Side-chain changes in a minibinder against a universal stress protein

The target, a nucleotide-binding UspA family protein from Actinomycetes: MATRVVVATDGSLESLEAARALPGLLDAAHVEEVLVVAVLSPTAAVPFRDEIGSAGRPSPGPDPTSPSYRQEAESAVAVVAAALEGWAARVRTQVRSGSAAAEIVEAAEEFRGDLIVLASGSKGLTKTVLLGSTALRVQHSAPCSVLVWRPTRT

The starting design, an 87-residue minibinder: MVLVFNQGDYKIKLIIDGIKAKGNKSYPVKNIFPYKDEKGRYVKELEVEYPDGSKDMIMLRAKDNKVEIFKPEGLEIDVKIEIIKKQ

Predicted starting complex, target first:
Amino acid sequence: MATRVVVATDGSLESLEAARALPGLLDAAHVEEVLVVAVLSPTAAVPFRDEIGSAGRPSPGPDPTSPSYRQEAESAVAVVAAALEGWAARVRTQVRSGSAAAEIVEAAEEFRGDLIVLASGSKGLTKTVLLGSTALRVQHSAPCSVLVWRPTRT
Amino acid sequence: MVLVFNQGDYKIKLIIDGIKAKGNKSYPVKNIFPYKDEKGRYVKELEVEYPDGSKDMIMLRAKDNKVEIFKPEGLEIDVKIEIIKKQ
Repeated sequence: MATRVVVATDGSLESLEAARALPGLLDAAHVEEVLVVAVLSPTAAVPFRDEIGSAGRPSPGPDPTSPSYRQEAESAVAVVAAALEGWAARVRTQVRSGSAAAEIVEAAEEFRGDLIVLASGSKGLTKTVLLGSTALRVQHSAPCSVLVWRPTRT
Repeated sequence: MVLVFNQGDYKIKLIIDGIKAKGNKSYPVKNIFPYKDEKGRYVKELEVEYPDGSKDMIMLRAKDNKVEIFKPEGLEIDVKIEIIKKQ
């Protein structure tokens, strides 16, 4: 009955909001451990988003693996983990580098995760959910259930 | 897996073991989509995906201290519902 939960963040406000929603979605007594995962995407136009980190804003550099992107990713997982403290008994963080969907799936496999939590990357209160490419790829390949949280404009 | 609705003074626990379909075979929940609908009601859509790539969707909706279940004919969700008043 103990659930091992992977919470993915791309540094966006939506991913933090997804984590903040978990106390209303999951029963904490049945959550064994949470792994918060961020993925630096070195081949992407934006290797990591800077919306939730607490450090100074990283300058977009010519090198996607520069310390500023890694610093932002590490700040982001710390912020997400802090939002879950007091609710989840055990929270760990991890920064990975590579294709976002592949690394999230691999992290879930290594962690023996039972549930992956993602933000959808779409907006609105419509009945139609528009999923970003990472969420679609994770749903396709995930070794476990996937909870896709849809942000609202509120 | 244990999902919840928090509905006023009630915590509604949903203990979900799978979705029974296609000749009594049980399938795990593939995807979960929580949201609030246009009337402010809390909803979870649960998706099952079959080996042939086809999908079914079950909708659970919180109403007062109860859960409404909307599903295709012939699908059974293996769920235990515990309702706990918080006071």

The site on the target combined a strand running from Ser145 to Arg150, helical residues including Leu25 and Gln139, and a loop carrying Leu26, Asp27 and His30. The binder's fourth strand paired with the target strand, while its first and second strands met the Leu25 to His30 stretch. All structures and binding outcomes here come from computation, not experiment.

The first candidate, Met1→Gln with Lys44→Arg, was predicted to be strongly deleterious. Met1, on the binder's first strand, had only grazed the target's Thr3, Leu115 and Ser145, and Lys44, on the fifth, had brushed Gly24 and Leu25. The variant could not be placed reliably, a loss those faint contacts do not explain.

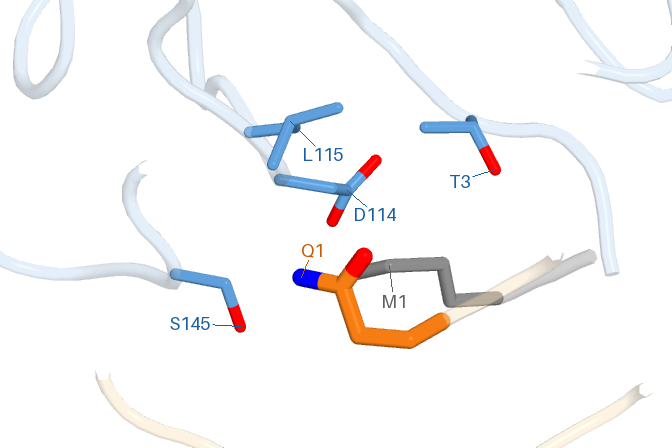
Met1→Gln overlaid on the earlier pose, with the old side chain gray, the new one orange and target Thr3, Asp114, Leu115 and Ser145 blue. Only one of the repeated predictions is pictured each time, with dashes for its possible hydrogen bonds; some don't hold up in repeat predictions, and the text doesn't count them.

Val2→Ile with Phe33→Leu was predicted to be very damaging. Val2 had rested against the target's Asp27 and His30, and Phe33, on the pairing strand, against Val148. No convincing complex emerged. Both changes preserved hydrophobicity, so shape may have mattered at one position or both.

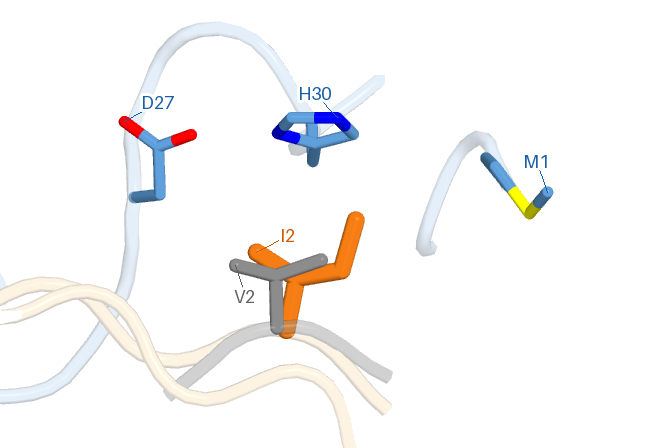
Val2→Ile overlaid on the earlier pose, near target Met1, Asp27 and His30.

For Lys11→Arg, Lys30→His and Lys44→Arg together, the prediction was strongly deleterious, with no dependable pose. Lys11, on the second strand, had formed a salt bridge with the target's Asp27, and Lys30 had hydrogen-bonded to the backbone of Gln139 while pairing with Val146. Histidine is shorter and mostly uncharged, so it may have replaced lysine poorly. However, Lys44→Arg had now appeared in two unsuccessful candidates and was also suspect.

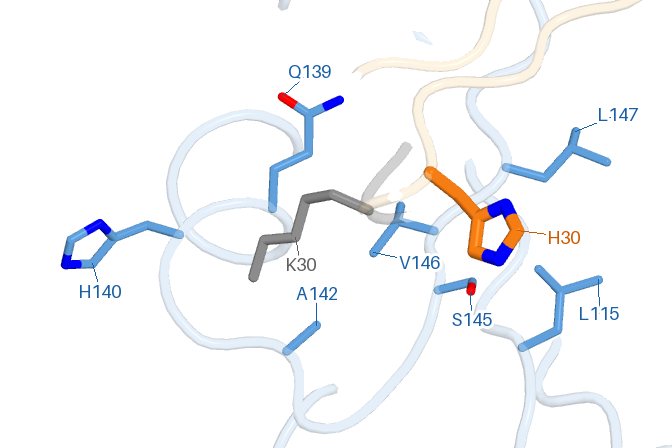
Lys30→His overlaid on the earlier pose, near target Gln139, His140, Ser145 and Val146.

Val4→Thr alone was predicted to be deleterious. This first-strand valine had made a main-chain hydrogen bond with the target's Leu25 and packed against Leu26 and Asp27. The pose shifted, leaving threonine without a lasting contact. Since the two side chains are similar in shape, the site probably preferred a methyl group to a hydroxyl.

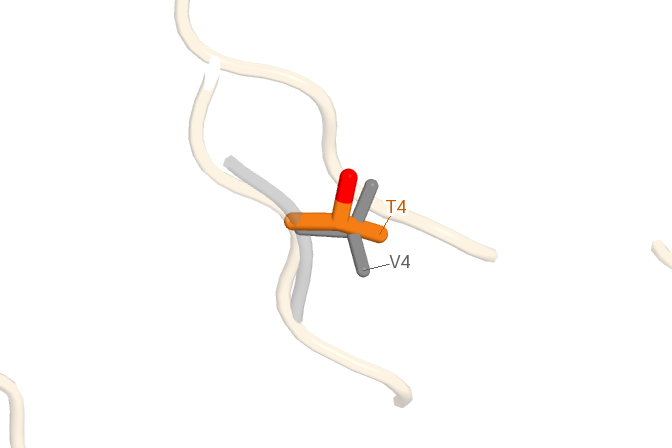
Val4→Thr, with the old binder overlaid on the new pose and no target residue close enough to draw.

Pro34→Ala, Lys36→Ile and Lys86→Leu were together predicted to be beneficial. Pro34, in the pairing strand, had lain against the target's Leu25 and Leu147. Alanine packed against Leu25 and Trp149 and made main-chain hydrogen bonds with Val148 and Arg150. Proline lacks an amide hydrogen, so replacing it plausibly let the strand pairing extend. Ile36 reached Trp149, where lysine had made no stable contact, while loop position 86 stayed out of the interface. Elsewhere, the binder's Lys44 settled against Leu25 and its Asn31 lost a hydrogen bond to Gln139. No change was tested separately, and all three were carried forward in the best design so far.

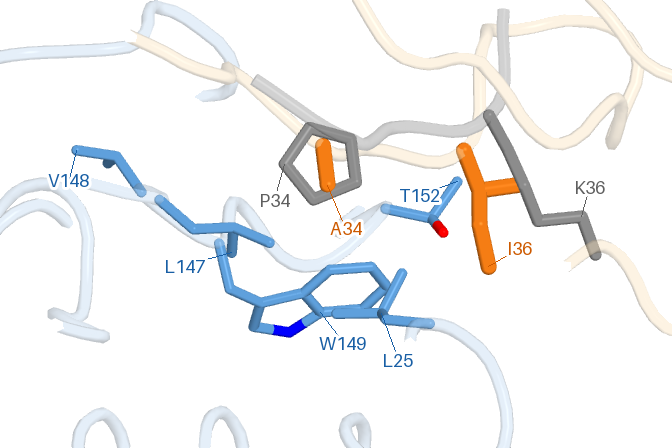
Pro34→Ala and Lys36→Ile beside target Leu25, Leu147, Val148 and Trp149.

Leu3→Ala with Ala34→Asp was predicted to be severely damaging. The binder adopted a different pose, losing both the light touch of Leu3 on the target's Leu25 and Leu26 and all the contacts of position 34. A carboxylate would be costly to bury beside Leu25 and Trp149, although trimming Leu3 might also have loosened the binder's fold.

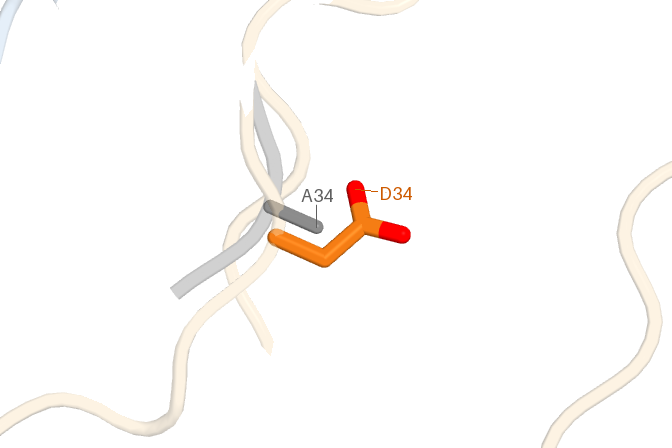
Ala34→Asp, with the old binder overlaid on the new pose and no target residue close enough to draw.

A strongly deleterious prediction followed from Asn31→Asp, Ile32→Val and Phe33→Met. These consecutive fourth-strand residues had packed against the target's Gln139, Leu147 and Val148, respectively, with Ile32 also pairing with the backbone of Val146 and Val148. No credible pose remained. Adding a charge, shortening a side chain and removing a ring could each have disturbed this central stretch.

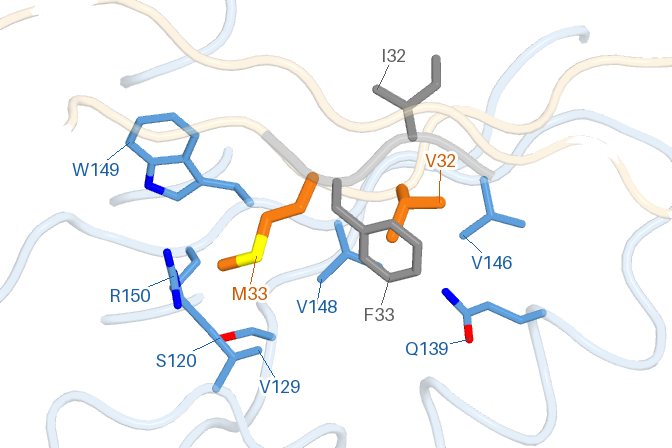
Phe33→Met and Ile32→Val overlaid on the earlier pose, near target Gln139, Val146, Val148 and Trp149.

Lys13→Asn was predicted to be damaging. On the binder's second strand, a salt bridge to the target's Asp27 became a hydrogen bond. The partner was unchanged, which suggests that the positive charge itself was valuable.

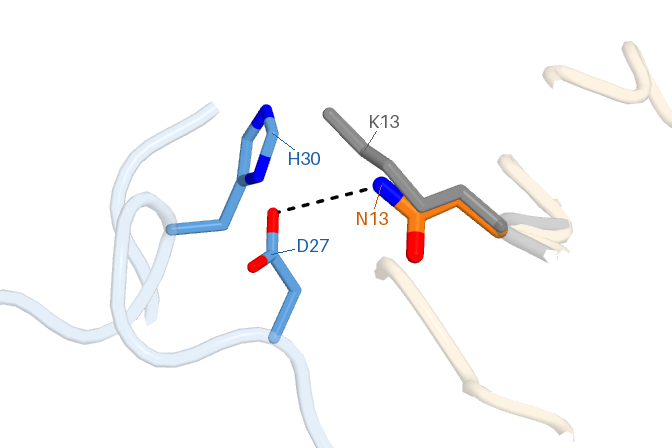
Lys13→Asn beside target Asp27 and His30.

With Tyr35→Lys, the predicted effect was deleterious. Both side chains packed against the target's Arg150 from the pairing strand. The difference was probably chemical: an aromatic ring can lie favorably against arginine, whereas lysine brings a like charge.

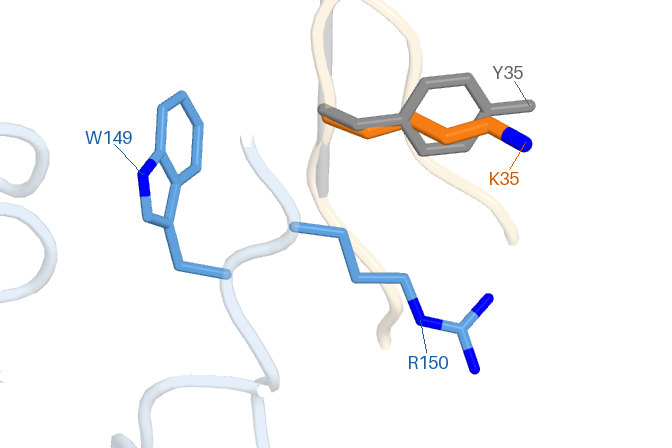
Tyr35→Lys beside target Trp149 and Arg150.

Val2→Tyr with Val4→Trp was predicted to be highly damaging. Val2 had fitted against the target's Asp27 and His30, and Val4 against Gly24, Leu26 and Asp27. The variant had no trustworthy pose, perhaps because one or both rings were too bulky for a strand lying so near the target backbone.

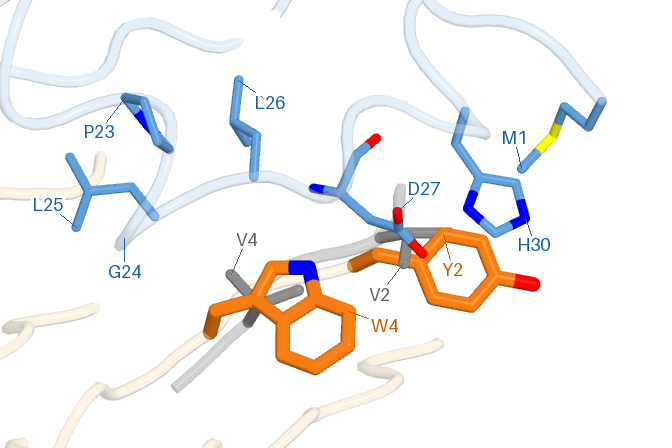
Val4→Trp and Val2→Tyr near target Gly24, Leu25, Leu26, Asp27 and His30.

Phe33→Tyr was predicted to be advantageous. The ring still packed against the target's Val148, and the residue gained a hydrogen bond to Gln139. As this was the only change, the added hydroxyl was the likely source of the gain, supplying a polar partner without sacrificing packing. Tyr33 joined the best design so far.

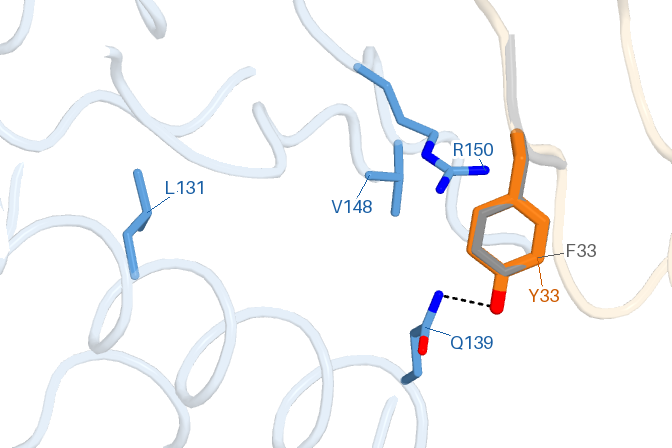
Phe33→Tyr among target Leu131, Gln139, Val148 and Arg150.

The pair Val4→Thr and Phe5→Leu was predicted to be strongly deleterious. This time threonine kept the main-chain bond to the target's Leu25, packed against Leu26 and Asp27, and hydrogen-bonded to the backbone of Gly24, Leu25 and Leu26. Leu5 skimmed Gly24, whereas Phe5 had made no persistent contact. Extra hydrogen bonds were no guarantee of a better design.

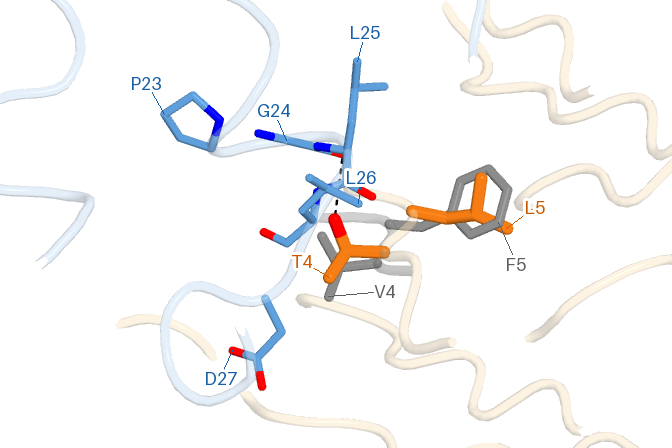
Val4→Thr and Phe5→Leu beside the target stretch from Pro23 to Asp27.

Phe5→Leu by itself was also predicted to be very damaging, so it could have accounted for the preceding result. Leu5 again just reached the target's Gly24, and the binder's Ala34 gained packing against Leu147. These contacts do not explain the loss. Phenylalanine may have supported the first strand from within the binder.

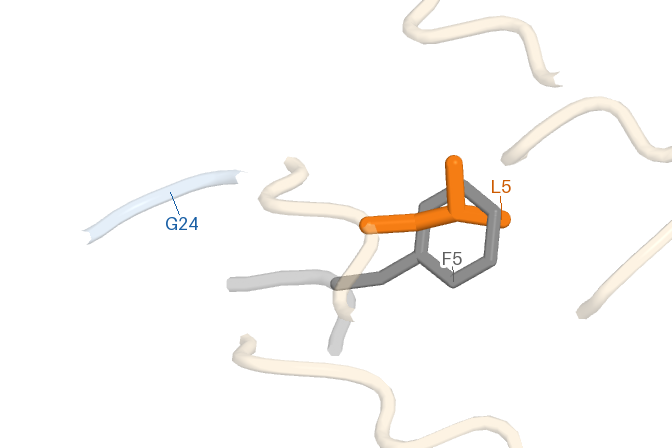
Phe5→Leu near target Gly24.

Combining Tyr33→Arg, Tyr35→Asn and Glu45→Leu was predicted to be severely deleterious, and no reliable pose was found. Tyr33 had engaged the target's Gln139 and Val148, Tyr35 had lain against Arg150, and fifth-strand Glu45 had been at the edge of contact with that arginine. Removing two rings and an acid while adding a positive charge probably suited the surroundings of Arg150 poorly, though the contributions could not be separated.

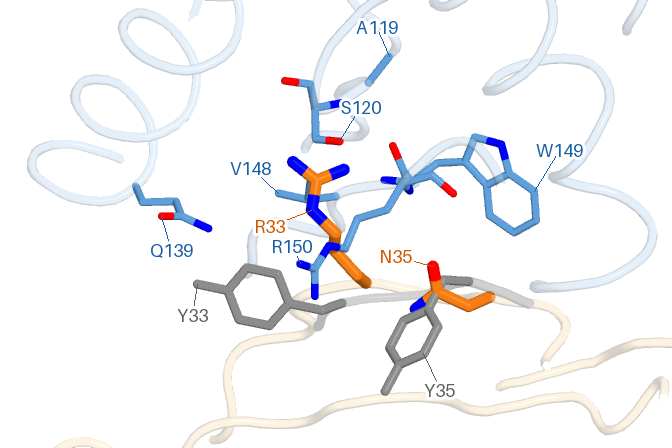
Tyr33→Arg and Tyr35→Asn overlaid on the earlier pose, near target Gln139, Val148, Trp149 and Arg150.

Tyr42→Lys with Ile77→Leu was predicted to be beneficial, and both were kept. Neither position, on the binder's fifth and eighth strands respectively, made a sustained target contact before or after. Any benefit was presumably indirect, and neither change can be credited alone.

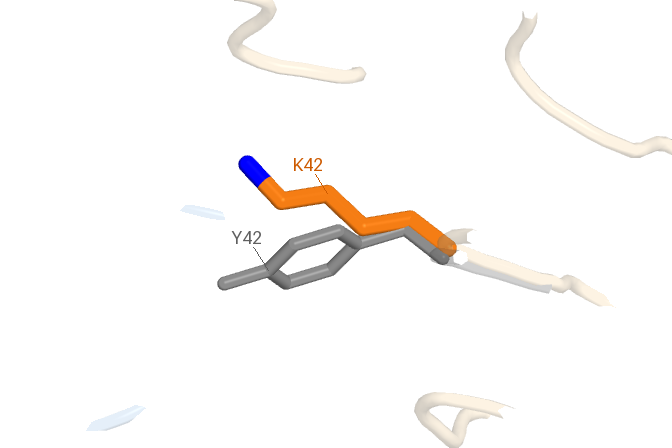
Tyr42→Lys, with no target residue close enough to draw.

That candidate was the best overall, carrying Phe33→Tyr, Pro34→Ala, Lys36→Ile, Tyr42→Lys, Ile77→Leu and Lys86→Leu. It was predicted to be far better than the start, with a confidently modelled interface. In it, the binder's Asn31 again hydrogen-bonded to the target's Gln139, Asn6 bonded to the backbone of Pro23, and Glu45 formed a salt bridge with Arg150. Ile36 no longer made a steady contact with Trp149.

The final sequence: MVLVFNQGDYKIKLIIDGIKAKGNKSYPVKNIYAYIDEKGRKVKELEVEYPDGSKDMIMLRAKDNKVEIFKPEGLELDVKIEIIKLQ

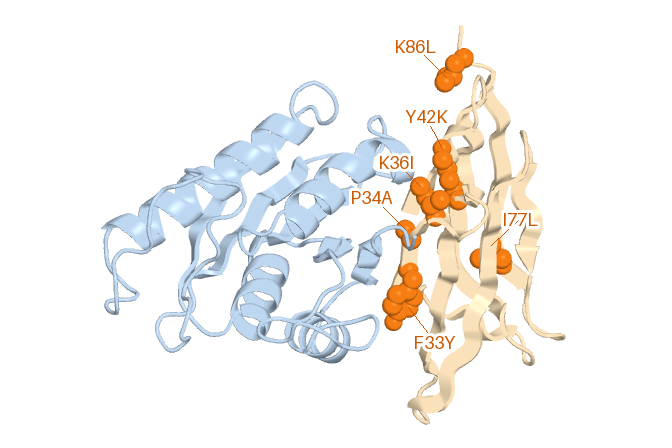
The final complex, with the target pale blue, the binder pale orange and side chains that differ from the start as orange spheres.

Against this target, the predictions favor a binder strand, here residues 30 to 35, that pairs continuously with the target's Val146 to Arg150. Within it they favor Ile32 against Leu147, a tyrosine at 33 to cover Val148 and reach Gln139, a small nonpolar residue with a free backbone amide at 34, and an aromatic ring at 35 beside Arg150. At the other patch, they favor compact valines at binder positions 2 and 4 and positive charges at 11 and 13 facing the target's Asp27, with Phe5 retained despite its lack of contact. They disfavor threonine at 4, leucine at 5, asparagine at 13 and lysine at 35. Proline or aspartate at 34, bulky rings at 2 and 4, loss of the ring at 33 and arginine at 44 also look best avoided, although that evidence came only from combined changes.